At the center of this site stands a tyrosine, exposed on a helix of the target, offering a binder both a broad aromatic face and a polar hydroxyl. The target is the lysozyme inhibitor LprI-like N-terminal domain-containing protein from Crenothrix polyspora, and the binder is a small protein of three helices. Everything told here about structure and binding is a computed prediction; none of it has been measured.

Target sequence: MKNLILIALCIYSTYSYSATQEYTRCIKEGVKFDYACAKVEYDHHSKRLKNALDAMLNLRNVNKKDLLKQQEKWVKYRDEACPKNIGVTTTYWQSCVARLTKSRANEVEKIMKKH

Starting binder sequence: MSEEEIERRIEILREAKPTKNIKANADFVDEAYEAAKGSEEKQQEIEELGQRNAEENERYLARKWREAQ

Predicted complex (target, then binder):
Amino acid sequence: MKNLILIALCIYSTYSYSATQEYTRCIKEGVKFDYACAKVEYDHHSKRLKNALDAMLNLRNVNKKDLLKQQEKWVKYRDEACPKNIGVTTTYWQSCVARLTKSRANEVEKIMKKH
Amino acid sequence: MSEEEIERRIEILREAKPTKNIKANADFVDEAYEAAKGSEEKQQEIEELGQRNAEENERYLARKWREAQ
Repeated sequence: MKNLILIALCIYSTYSYSATQEYTRCIKEGVKFDYACAKVEYDHHSKRLKNALDAMLNLRNVNKKDLLKQQEKWVKYRDEACPKNIGVTTTYWQSCVARLTKSRANEVEKIMKKH
Repeated sequence: MSEEEIERRIEILREAKPTKNIKANADFVDEAYEAAKGSEEKQQEIEELGQRNAEENERYLARKWREAQ
């Protein structure tokens, strides 16, 4: 049991460290239009957004139907503002969705704090 | 796609207005870019115009989203 726990902690620590360091590197270096960093930032802010939405869905005074309807409207807006493009504008597209997702996570977290 | 259609798409991209996203459609740009394989100058112009128009569309729609909040 202790050996399995230590192995699991090592695996978990290695994964968490790598993802955190890559996001921190991308933010500190300020790399523009780098697809790899745009994806790392998108994944980071997607997790923020998911966590904020999950927290709101667990609140008793939140209208779940309205919350999910607004999130559907946001997804439509995101896809219109950041049309997916393979080839010519792929790095731009990934950066676009990362920016919008960061902004949405900020909006939802702000709403969550008011409850 | 013909050379004439490629040139038509480039002209449409040049004339796209910032507040109208008619010509910033990613498929419209991608199709012209791939069809222009063999001309680095045309591919570069299509890429630059496509990105400029996409950036303008993003700014326009972000403003509309904020206004609707």

The tyrosine is the target's Tyr92. On one side of it a loop carries Pro83, Asn85, Ile86 and Gly87, leading into Val88 and Thr89; on the other, the helix continues to Cys96, Arg99 and Leu100. A second helix supplies Lys73, Trp74, Tyr77, Glu80 and Ala81. The starting binder meets this surface with two helices. From helix 2, Ala26 lies against Asn85, Tyr33 covers Val88, and Asp30 hydrogen-bonds to the backbone of Val88. From helix 3, Gln51, Ala54 and Glu55 surround Tyr92, Glu58 pairs with Arg99, Leu61 covers Glu80 and Ala81, and Trp65 rests on Lys73, Trp74 and Tyr77.

The first design is Tyr33Arg + Glu55Leu. In the starting binder, Tyr33 covers the target's Val88 and Glu55 lies against Tyr92. Tyr33Arg + Glu55Leu is predicted to be neutral for binding, and the starting binder remains the running best. Arg33 and Leu55 make only glancing contacts, and Asp30 loses its hydrogen bond to Val88. The contacts do not explain why so little changes.

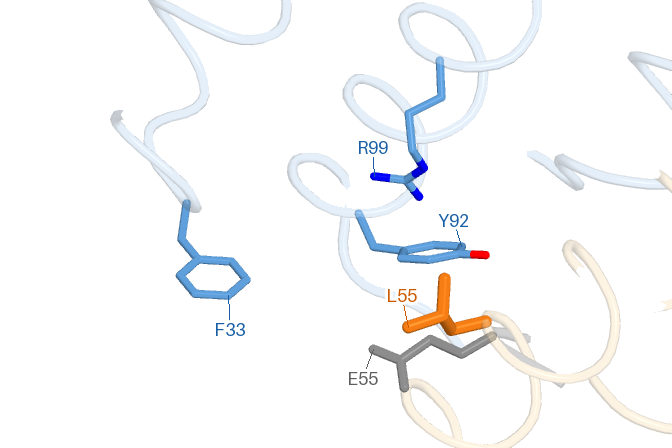
Glu55Leu on the binder, old side chain gray and new one orange, beside the target's Phe33, Tyr92 and Arg99 in blue. Here and below, any dashes link polar atoms that lie close in one sampled model; the text counts only contacts that most of the models share.

Next comes Ala26Arg + Glu55Pro + Glu58Pro. Ala26 touches the target's Asn85, Glu55 lies on Tyr92, and Glu58 hydrogen-bonds to Tyr92, contacts Cys96 and Leu100, and forms a salt bridge with Arg99. When introduced into this binder, the three replacements are predicted to impair binding to the target severely; the running best is unchanged. The model cannot place the variant with confidence. Two prolines within helix 3 probably disrupt the helix, though the share of each replacement is unknown.

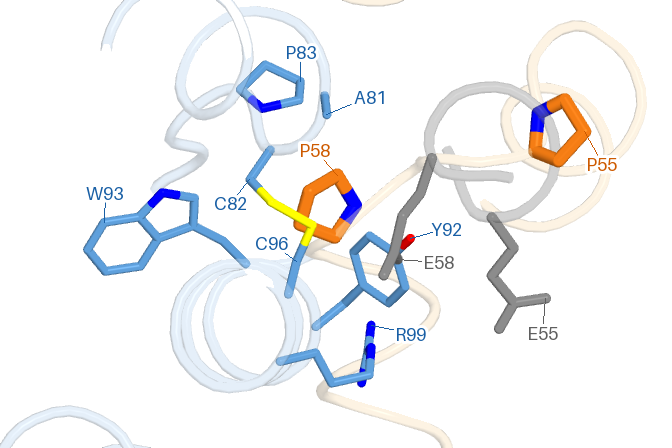
Glu55Pro and Glu58Pro on the binder, with the target's Ala81, Cys82, Pro83, Tyr92, Trp93, Cys96 and Arg99.

Glu58Trp + Gln69Tyr returns to the salt-bridging Glu58 and adds a change at Gln69, which hydrogen-bonds to the target's Glu107. Under Glu58Trp + Gln69Tyr, the predicted affinity of this binder does not move, and the running best stands. Trp58 now covers Phe33, Ser95, Cys96 and Arg99 of the target, while Tyr69 rests on Lys73. Broad aromatic contact may compensate for the lost charge pairing, although contacts elsewhere also change.

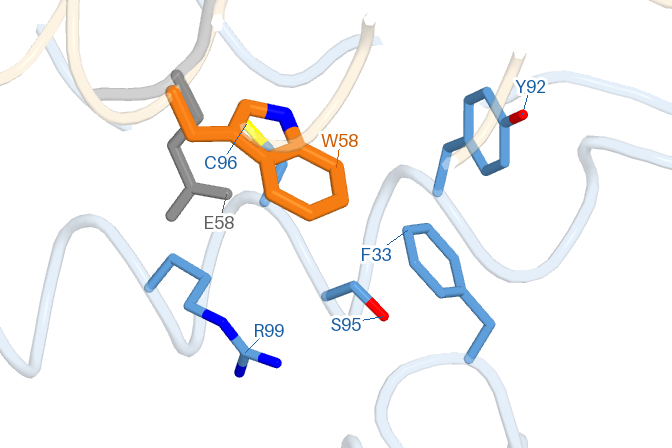
Glu58Trp on the binder, with the target's Phe33, Tyr92, Ser95, Cys96 and Arg99.

Ala24Met + Leu61Ile pairs a residue that just grazes the target's Pro83 with one that covers Glu80 and Ala81. With Ala24Met + Leu61Ile, the affinity of the binder for the target is predicted to fall, and the running best is kept. Met24 finds no lasting partner. Ile61 touches Tyr77 and Ala81 but leaves Glu80, and the hydrogen bond from Gln69 to Glu107 disappears. The branched side chain of isoleucine may fill this space less well than leucine.

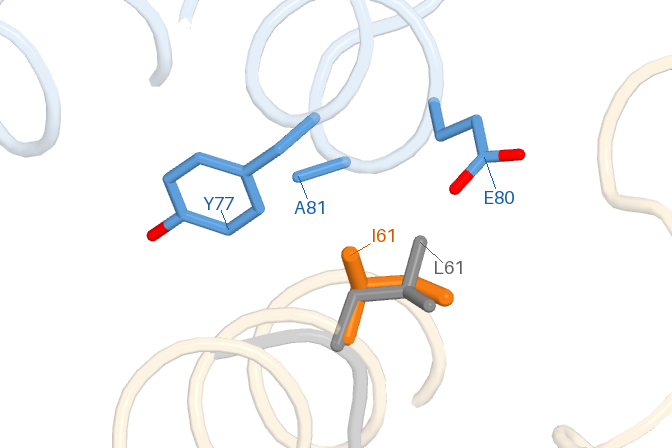
Leu61Ile on the binder, with the target's Tyr77, Glu80 and Ala81.

The following design is Tyr33Val + Glu55Tyr + Trp65Val. Tyr33 covers Val88 and Glu55 lies on Tyr92, while Trp65 spans the target's Lys73, Trp74 and Tyr77 and hydrogen-bonds to Glu107. It is these three replacements whose consequences for binding are reported here: binding is predicted to worsen greatly, so the running best stays. No reliable placement emerges. Valine at 65 has neither the aromatic surface nor the hydrogen-bonding group of tryptophan, a likely part of the loss, but the replacements are not separated.

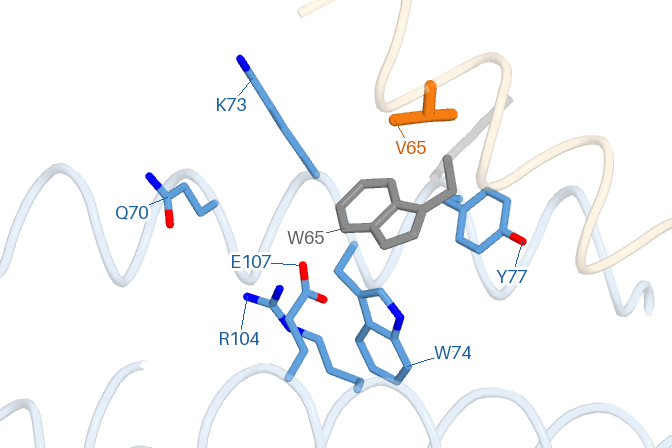
Trp65Val on the binder, with the target's Gln70, Lys73, Trp74, Tyr77, Arg104 and Glu107.

Glu31Lys + Glu55Asp touches the interface at one point only: Glu31 has no lasting contact, and Glu55 lies against the target's Tyr92. Glu31Lys + Glu55Asp on the target: probable improvement. This variant becomes the running best. Lys31 still has no partner, and the shorter Asp55 merely grazes Tyr92. The contacts do not account for the gain.

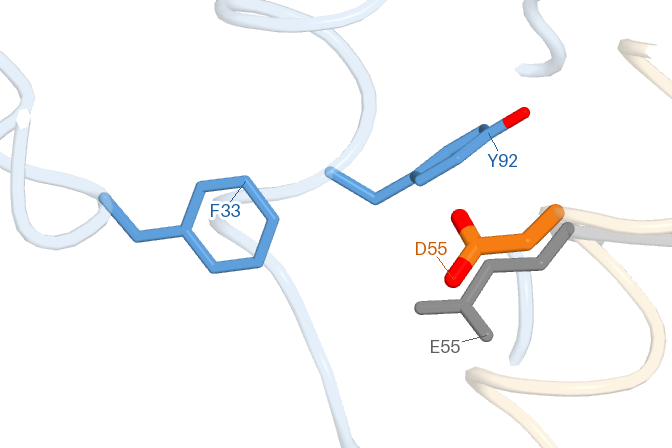
Glu55Asp on the binder, with the target's Phe33 and Tyr92.

Ala26Tyr + Asp30Glu + Asn57Asp now builds on that variant. Ala26 sits against the target's Asn85 and Ile86, Asp30 contacts Gly87 and hydrogen-bonds to the backbone of Val88, and Asn57 grazes Glu80. Ala26Tyr + Asp30Glu + Asn57Asp is predicted to be strongly unfavorable for binding, and the running best does not change. The binder settles in a different pose, with Tyr26 on Tyr92 and Cys96, Glu30 scarcely touching Thr89, and Asp57 without a lasting contact. The bulk of tyrosine probably does not fit where alanine sat.

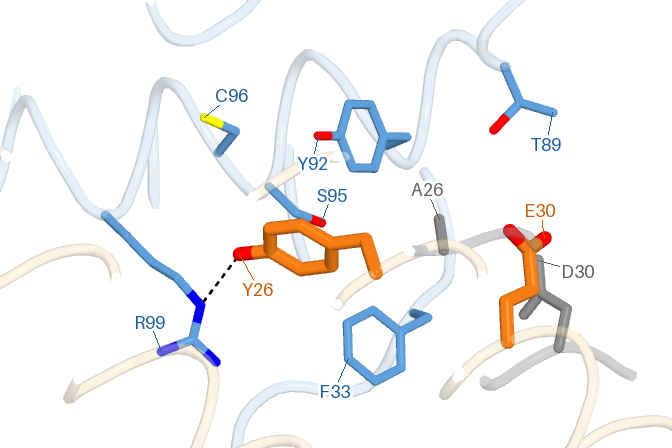
Ala26Tyr and Asp30Glu on the binder, with the target's Phe33, Thr89, Tyr92, Ser95, Cys96 and Arg99.

Ile22Pro + Gln51Arg changes two residues with slight contacts: Ile22 near the target's Glu80, and Gln51 near Ile86, Thr89 and Tyr92. When introduced into this binder, Ile22Pro + Gln51Arg is predicted to improve binding to the target, and it becomes the running best. Pro22, near the start of helix 2, rests on Pro83, while Arg51 reaches Phe33. Both side chains gain contact, which may explain the improvement, though neither can be credited alone.

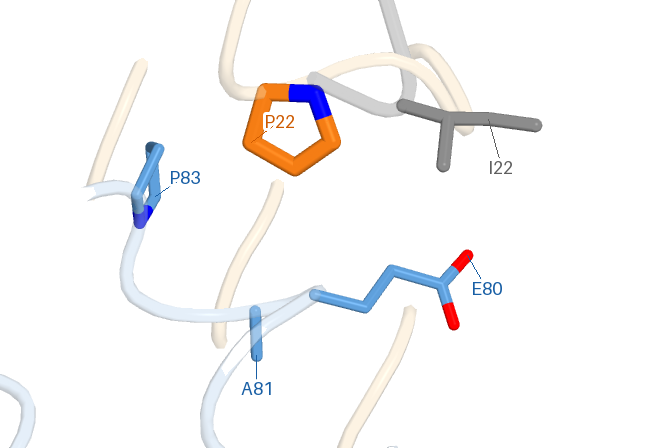
Ile22Pro on the binder, with the target's Glu80, Ala81 and Pro83.

In Ala26Gln + Tyr33Ile + Leu61Ile, Ala26 starts on the target's Thr89, Tyr33 on Val88 and Leu61 on Ala81. Under this triple replacement, the predicted affinity of the binder moves sharply downward, leaving the running best in place. Gln26 gains hydrogen bonds to the backbone of Lys84 and Asn85, Ile33 moves to Gly87, and Ile61 touches Tyr77 and Ala81. Yet Lys23 loses its contact with Pro83, and both Lys23 and Asp27 lose hydrogen bonds to Asn85. The larger Gln26 may crowd out these neighbors.

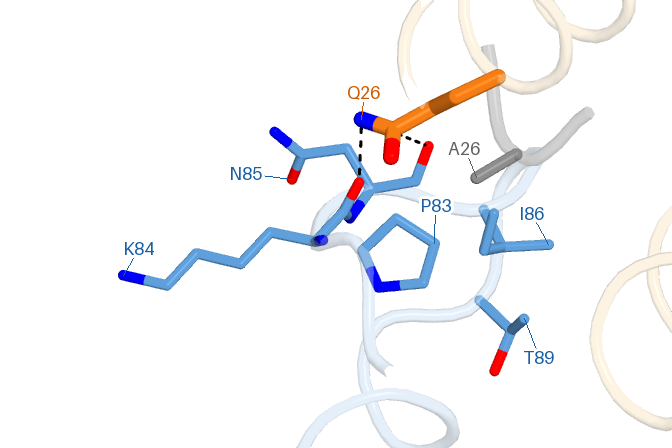
Ala26Gln on the binder, with the target's Pro83, Lys84, Asn85, Ile86 and Thr89.

Glu15Lys + Tyr33Trp + Glu47Tyr combines a residue in helix 1 that has no lasting contact with two, Tyr33 and Glu47, that both cover the target's Val88. With these replacements, the affinity of the binder for the target is predicted to rise, and the variant becomes the running best. Lys15 remains without a partner and Trp33 stays on Val88. Tyr47 covers Val88 and Tyr92, and hydrogen-bonds to Thr91. Arg51 leaves Phe33 and forms a salt bridge with Asp34. The aromatic ring at 47 probably suits this patch better than a charged glutamate.

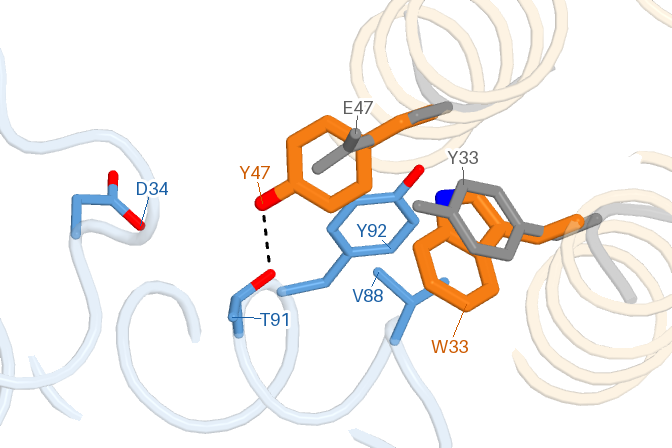
Tyr33Trp and Glu47Tyr on the binder, with the target's Asp34, Val88, Thr91 and Tyr92.

Lys23Tyr + Arg51Tyr addresses two charged residues. Lys23 lies on the target's Pro83 and hydrogen-bonds to Asn85; Arg51 pairs with Asp34 and lies on Tyr92, although it is also close to the like-charged Arg99. It is Lys23Tyr + Arg51Tyr whose consequences for binding are reported here: binding is predicted to worsen greatly, and the running best holds its place. The pose shifts. Tyr23 touches Pro83 and Tyr92, and Tyr51 keeps Tyr92, but Pro22 and Ala26 lose their contacts. Tyrosine cannot replace the positive charge that paired with Asp34, a plausible part of the loss.

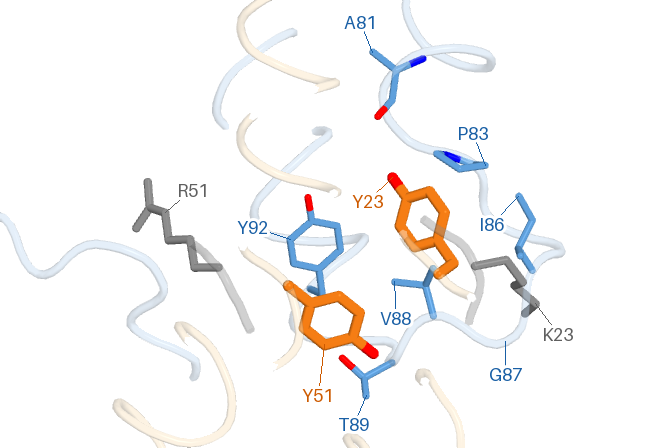
Lys23Tyr and Arg51Tyr on the binder, with the target's Ala81, Pro83, Ile86, Gly87, Val88, Thr89 and Tyr92.

Lys23Val + Ala62Trp again changes Lys23, with its contacts to the target's Pro83 and Asn85, together with Ala62, which grazes Tyr77. Lys23Val + Ala62Trp on the target: probable impairment, and a large one. The running best is retained. The model finds no dependable placement. Valine cannot form the side-chain hydrogen bond of lysine, and tryptophan adds much bulk at 62; either could contribute.

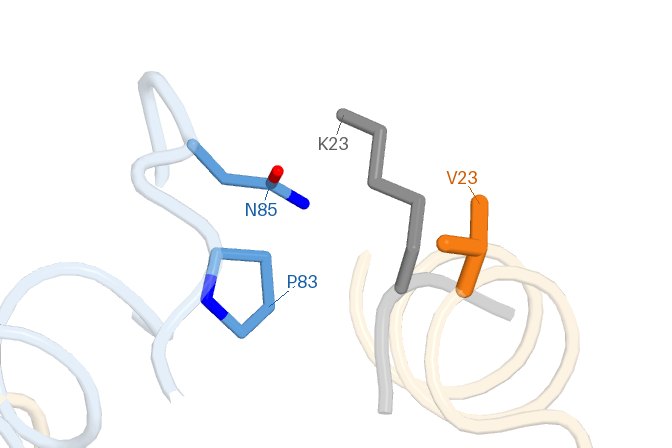
Lys23Val on the binder, with the target's Pro83 and Asn85.

In Ala26Ser + Asp30Tyr + Leu61His, Ala26 touches the target's Thr89 and Leu61 covers Ala81. Asp30 hydrogen-bonds to Asn85 and Thr89, including the backbone of Val88 and Thr89. The triple replacement is predicted to be unfavorable for binding, and the running best remains. Ser26 gains a hydrogen bond to Asn85, and His61 touches Tyr77, Glu80 and Ala81. Tyr30, however, only rests on Ile86 and Gly87. Losing the hydrogen bonds of aspartate probably matters, but the three replacements are not separated.

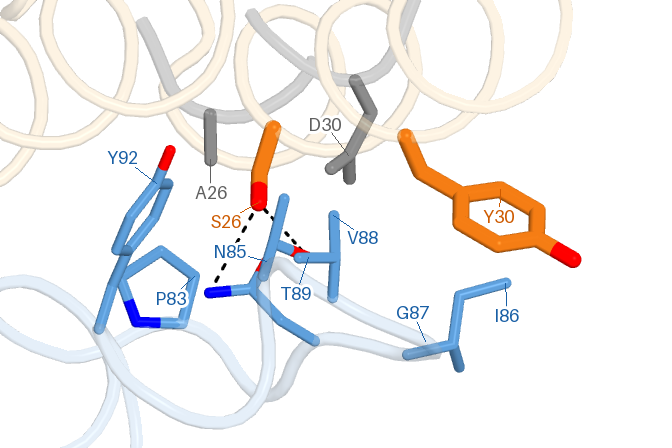
Ala26Ser and Asp30Tyr on the binder, with the target's Pro83, Asn85, Ile86, Gly87, Val88, Thr89 and Tyr92.

Lys23Ile + Tyr47Phe alters Lys23 on the target's Pro83 and Asn85, and Tyr47 on Val88, Thr91 and Tyr92. When introduced into this binder, Lys23Ile + Tyr47Phe is predicted to impair binding to the target; the running best is unaltered. Ile23 keeps Pro83 but not the hydrogen bond to Asn85. Phe47 keeps its aromatic contacts and its backbone hydrogen bond to Tyr92, but not the bond to Thr91. Each replacement removes a polar group, a likely source of the loss.

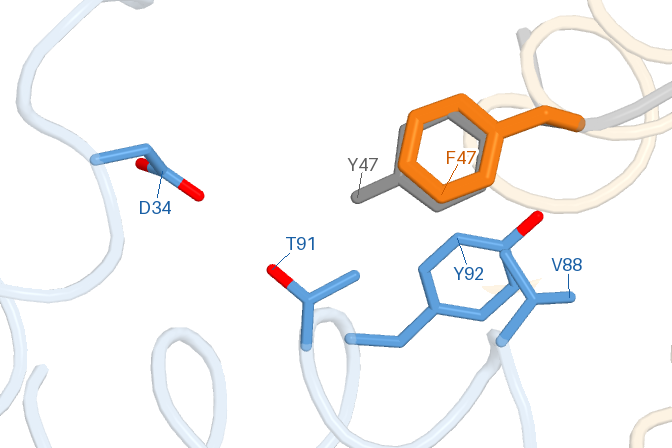
Tyr47Phe on the binder, with the target's Asp34, Val88, Thr91 and Tyr92.

Asp30Thr + Trp65Lys strikes both ends of the interface: Asp30, bonded to the target's Asn85, Val88 and Thr89, and Trp65, lying on Lys73, Trp74 and Tyr77 and hydrogen-bonded to Glu107. Under Asp30Thr + Trp65Lys, the predicted affinity of this binder moves far downward, and the running best stays put. No trustworthy pose results. Lysine lacks the aromatic surface of tryptophan and brings a positive charge toward Lys73, which probably contributes.

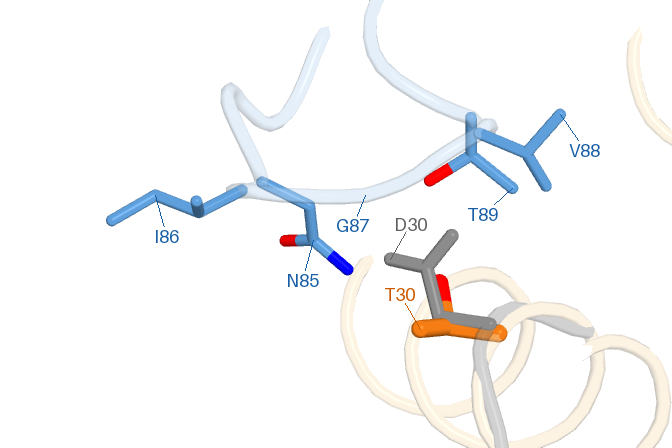
Asp30Thr on the binder, with the target's Asn85, Ile86, Gly87, Val88 and Thr89.

Asp27Glu + Ile46Leu looks conservative. Asp27 hydrogen-bonds to the target's Asn85, and Ile46 grazes Tyr92. With Asp27Glu + Ile46Leu, the affinity of the binder for the target is predicted to fall steeply, so the running best persists. Glu27 barely reaches Asn85, Leu46 has no lasting contact, and Lys23 loses its own hydrogen bond to Asn85. The extra length of glutamate may be poorly accommodated here.

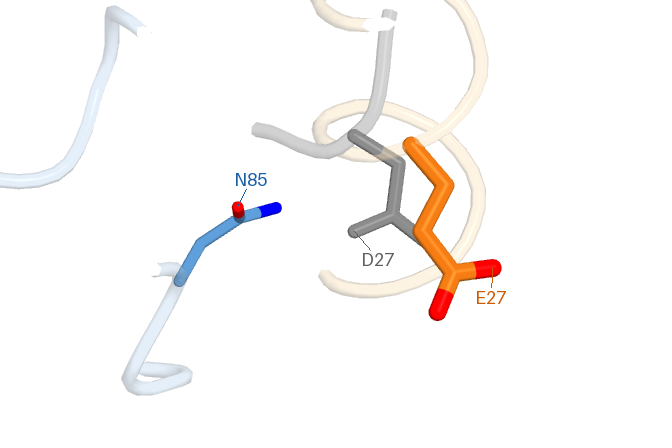
Asp27Glu on the binder, with the target's Asn85.

Lys20Arg + Ala54Glu pairs Lys20, which grazes the target's Glu80, with Ala54, which lies on Tyr92. It is Lys20Arg + Ala54Glu whose consequences for binding are reported here: binding is predicted to hold, and the running best is not displaced. Arg20 still grazes Glu80. Glu54 keeps Tyr92 and adds a salt bridge with Arg99, which may bring little because Asp55 and Glu58 already pair with that arginine.

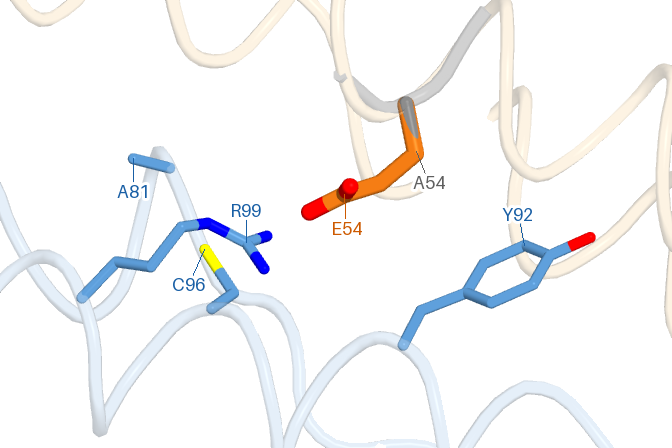
Ala54Glu on the binder, with the target's Ala81, Tyr92, Cys96 and Arg99.

The overall best is therefore the variant that gained Glu15Lys + Tyr33Trp + Glu47Tyr, on top of Ile22Pro + Gln51Arg and Glu31Lys + Glu55Asp. It is predicted to bind far better than the starting binder, in a confidently modelled pose.

Best binder sequence: MSEEEIERRIEILRKAKPTKNPKANADFVDKAWEAAKGSEEKQQEIYELGRRNADENERYLARKWREAQ

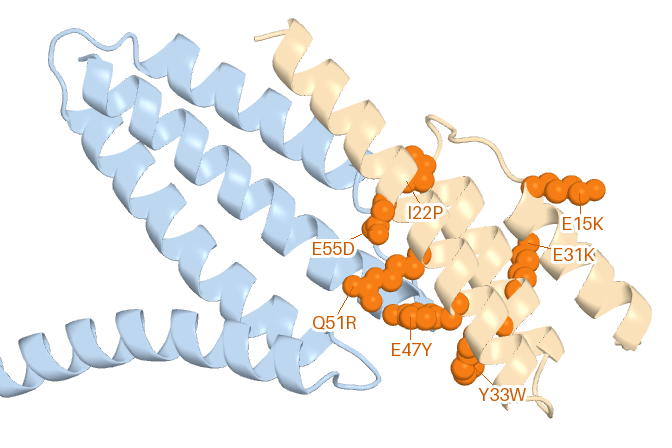
The whole complex, target pale blue and binder pale orange, with the side chains that differ from the start as orange spheres.

What this target wants, as far as the predictions show, is a polar edge and an aromatic center. At the loop, they favor keeping Lys23, Asp27 and Asp30, whose hydrogen bonds gather around the target's Asn85, Val88 and Thr89. Every replacement tried at these positions accompanies a loss, even the close relative glutamate, though always in company with other changes. Between them, position 26 appears to want a small side chain: arginine, tyrosine, glutamine and serine all appear in weaker variants, again never alone.

Around Val88 and Tyr92, the predictions favor tryptophan at 33 and tyrosine at 47, the latter for both its ring and its hydroxyl. Arginine at 51 suits the acidic Asp34. Near Arg99, acidic residues at 55 and 58 fit the charge, but the demand is loose: leucine at 55 and tryptophan at 58 each appear in a neutral pair. Farther along, leucine at 61 is favored over isoleucine or histidine, and tryptophan at 65 seems to anchor the end of the interface, since both variants without it lose a confident pose.

The predictions advise against prolines within helix 3, bulk at position 26, and trading the polar contacts at Asn85 for greasy ones. They also advise modesty about causes: most replacements here came in groups, and some gains have no visible explanation in the contacts.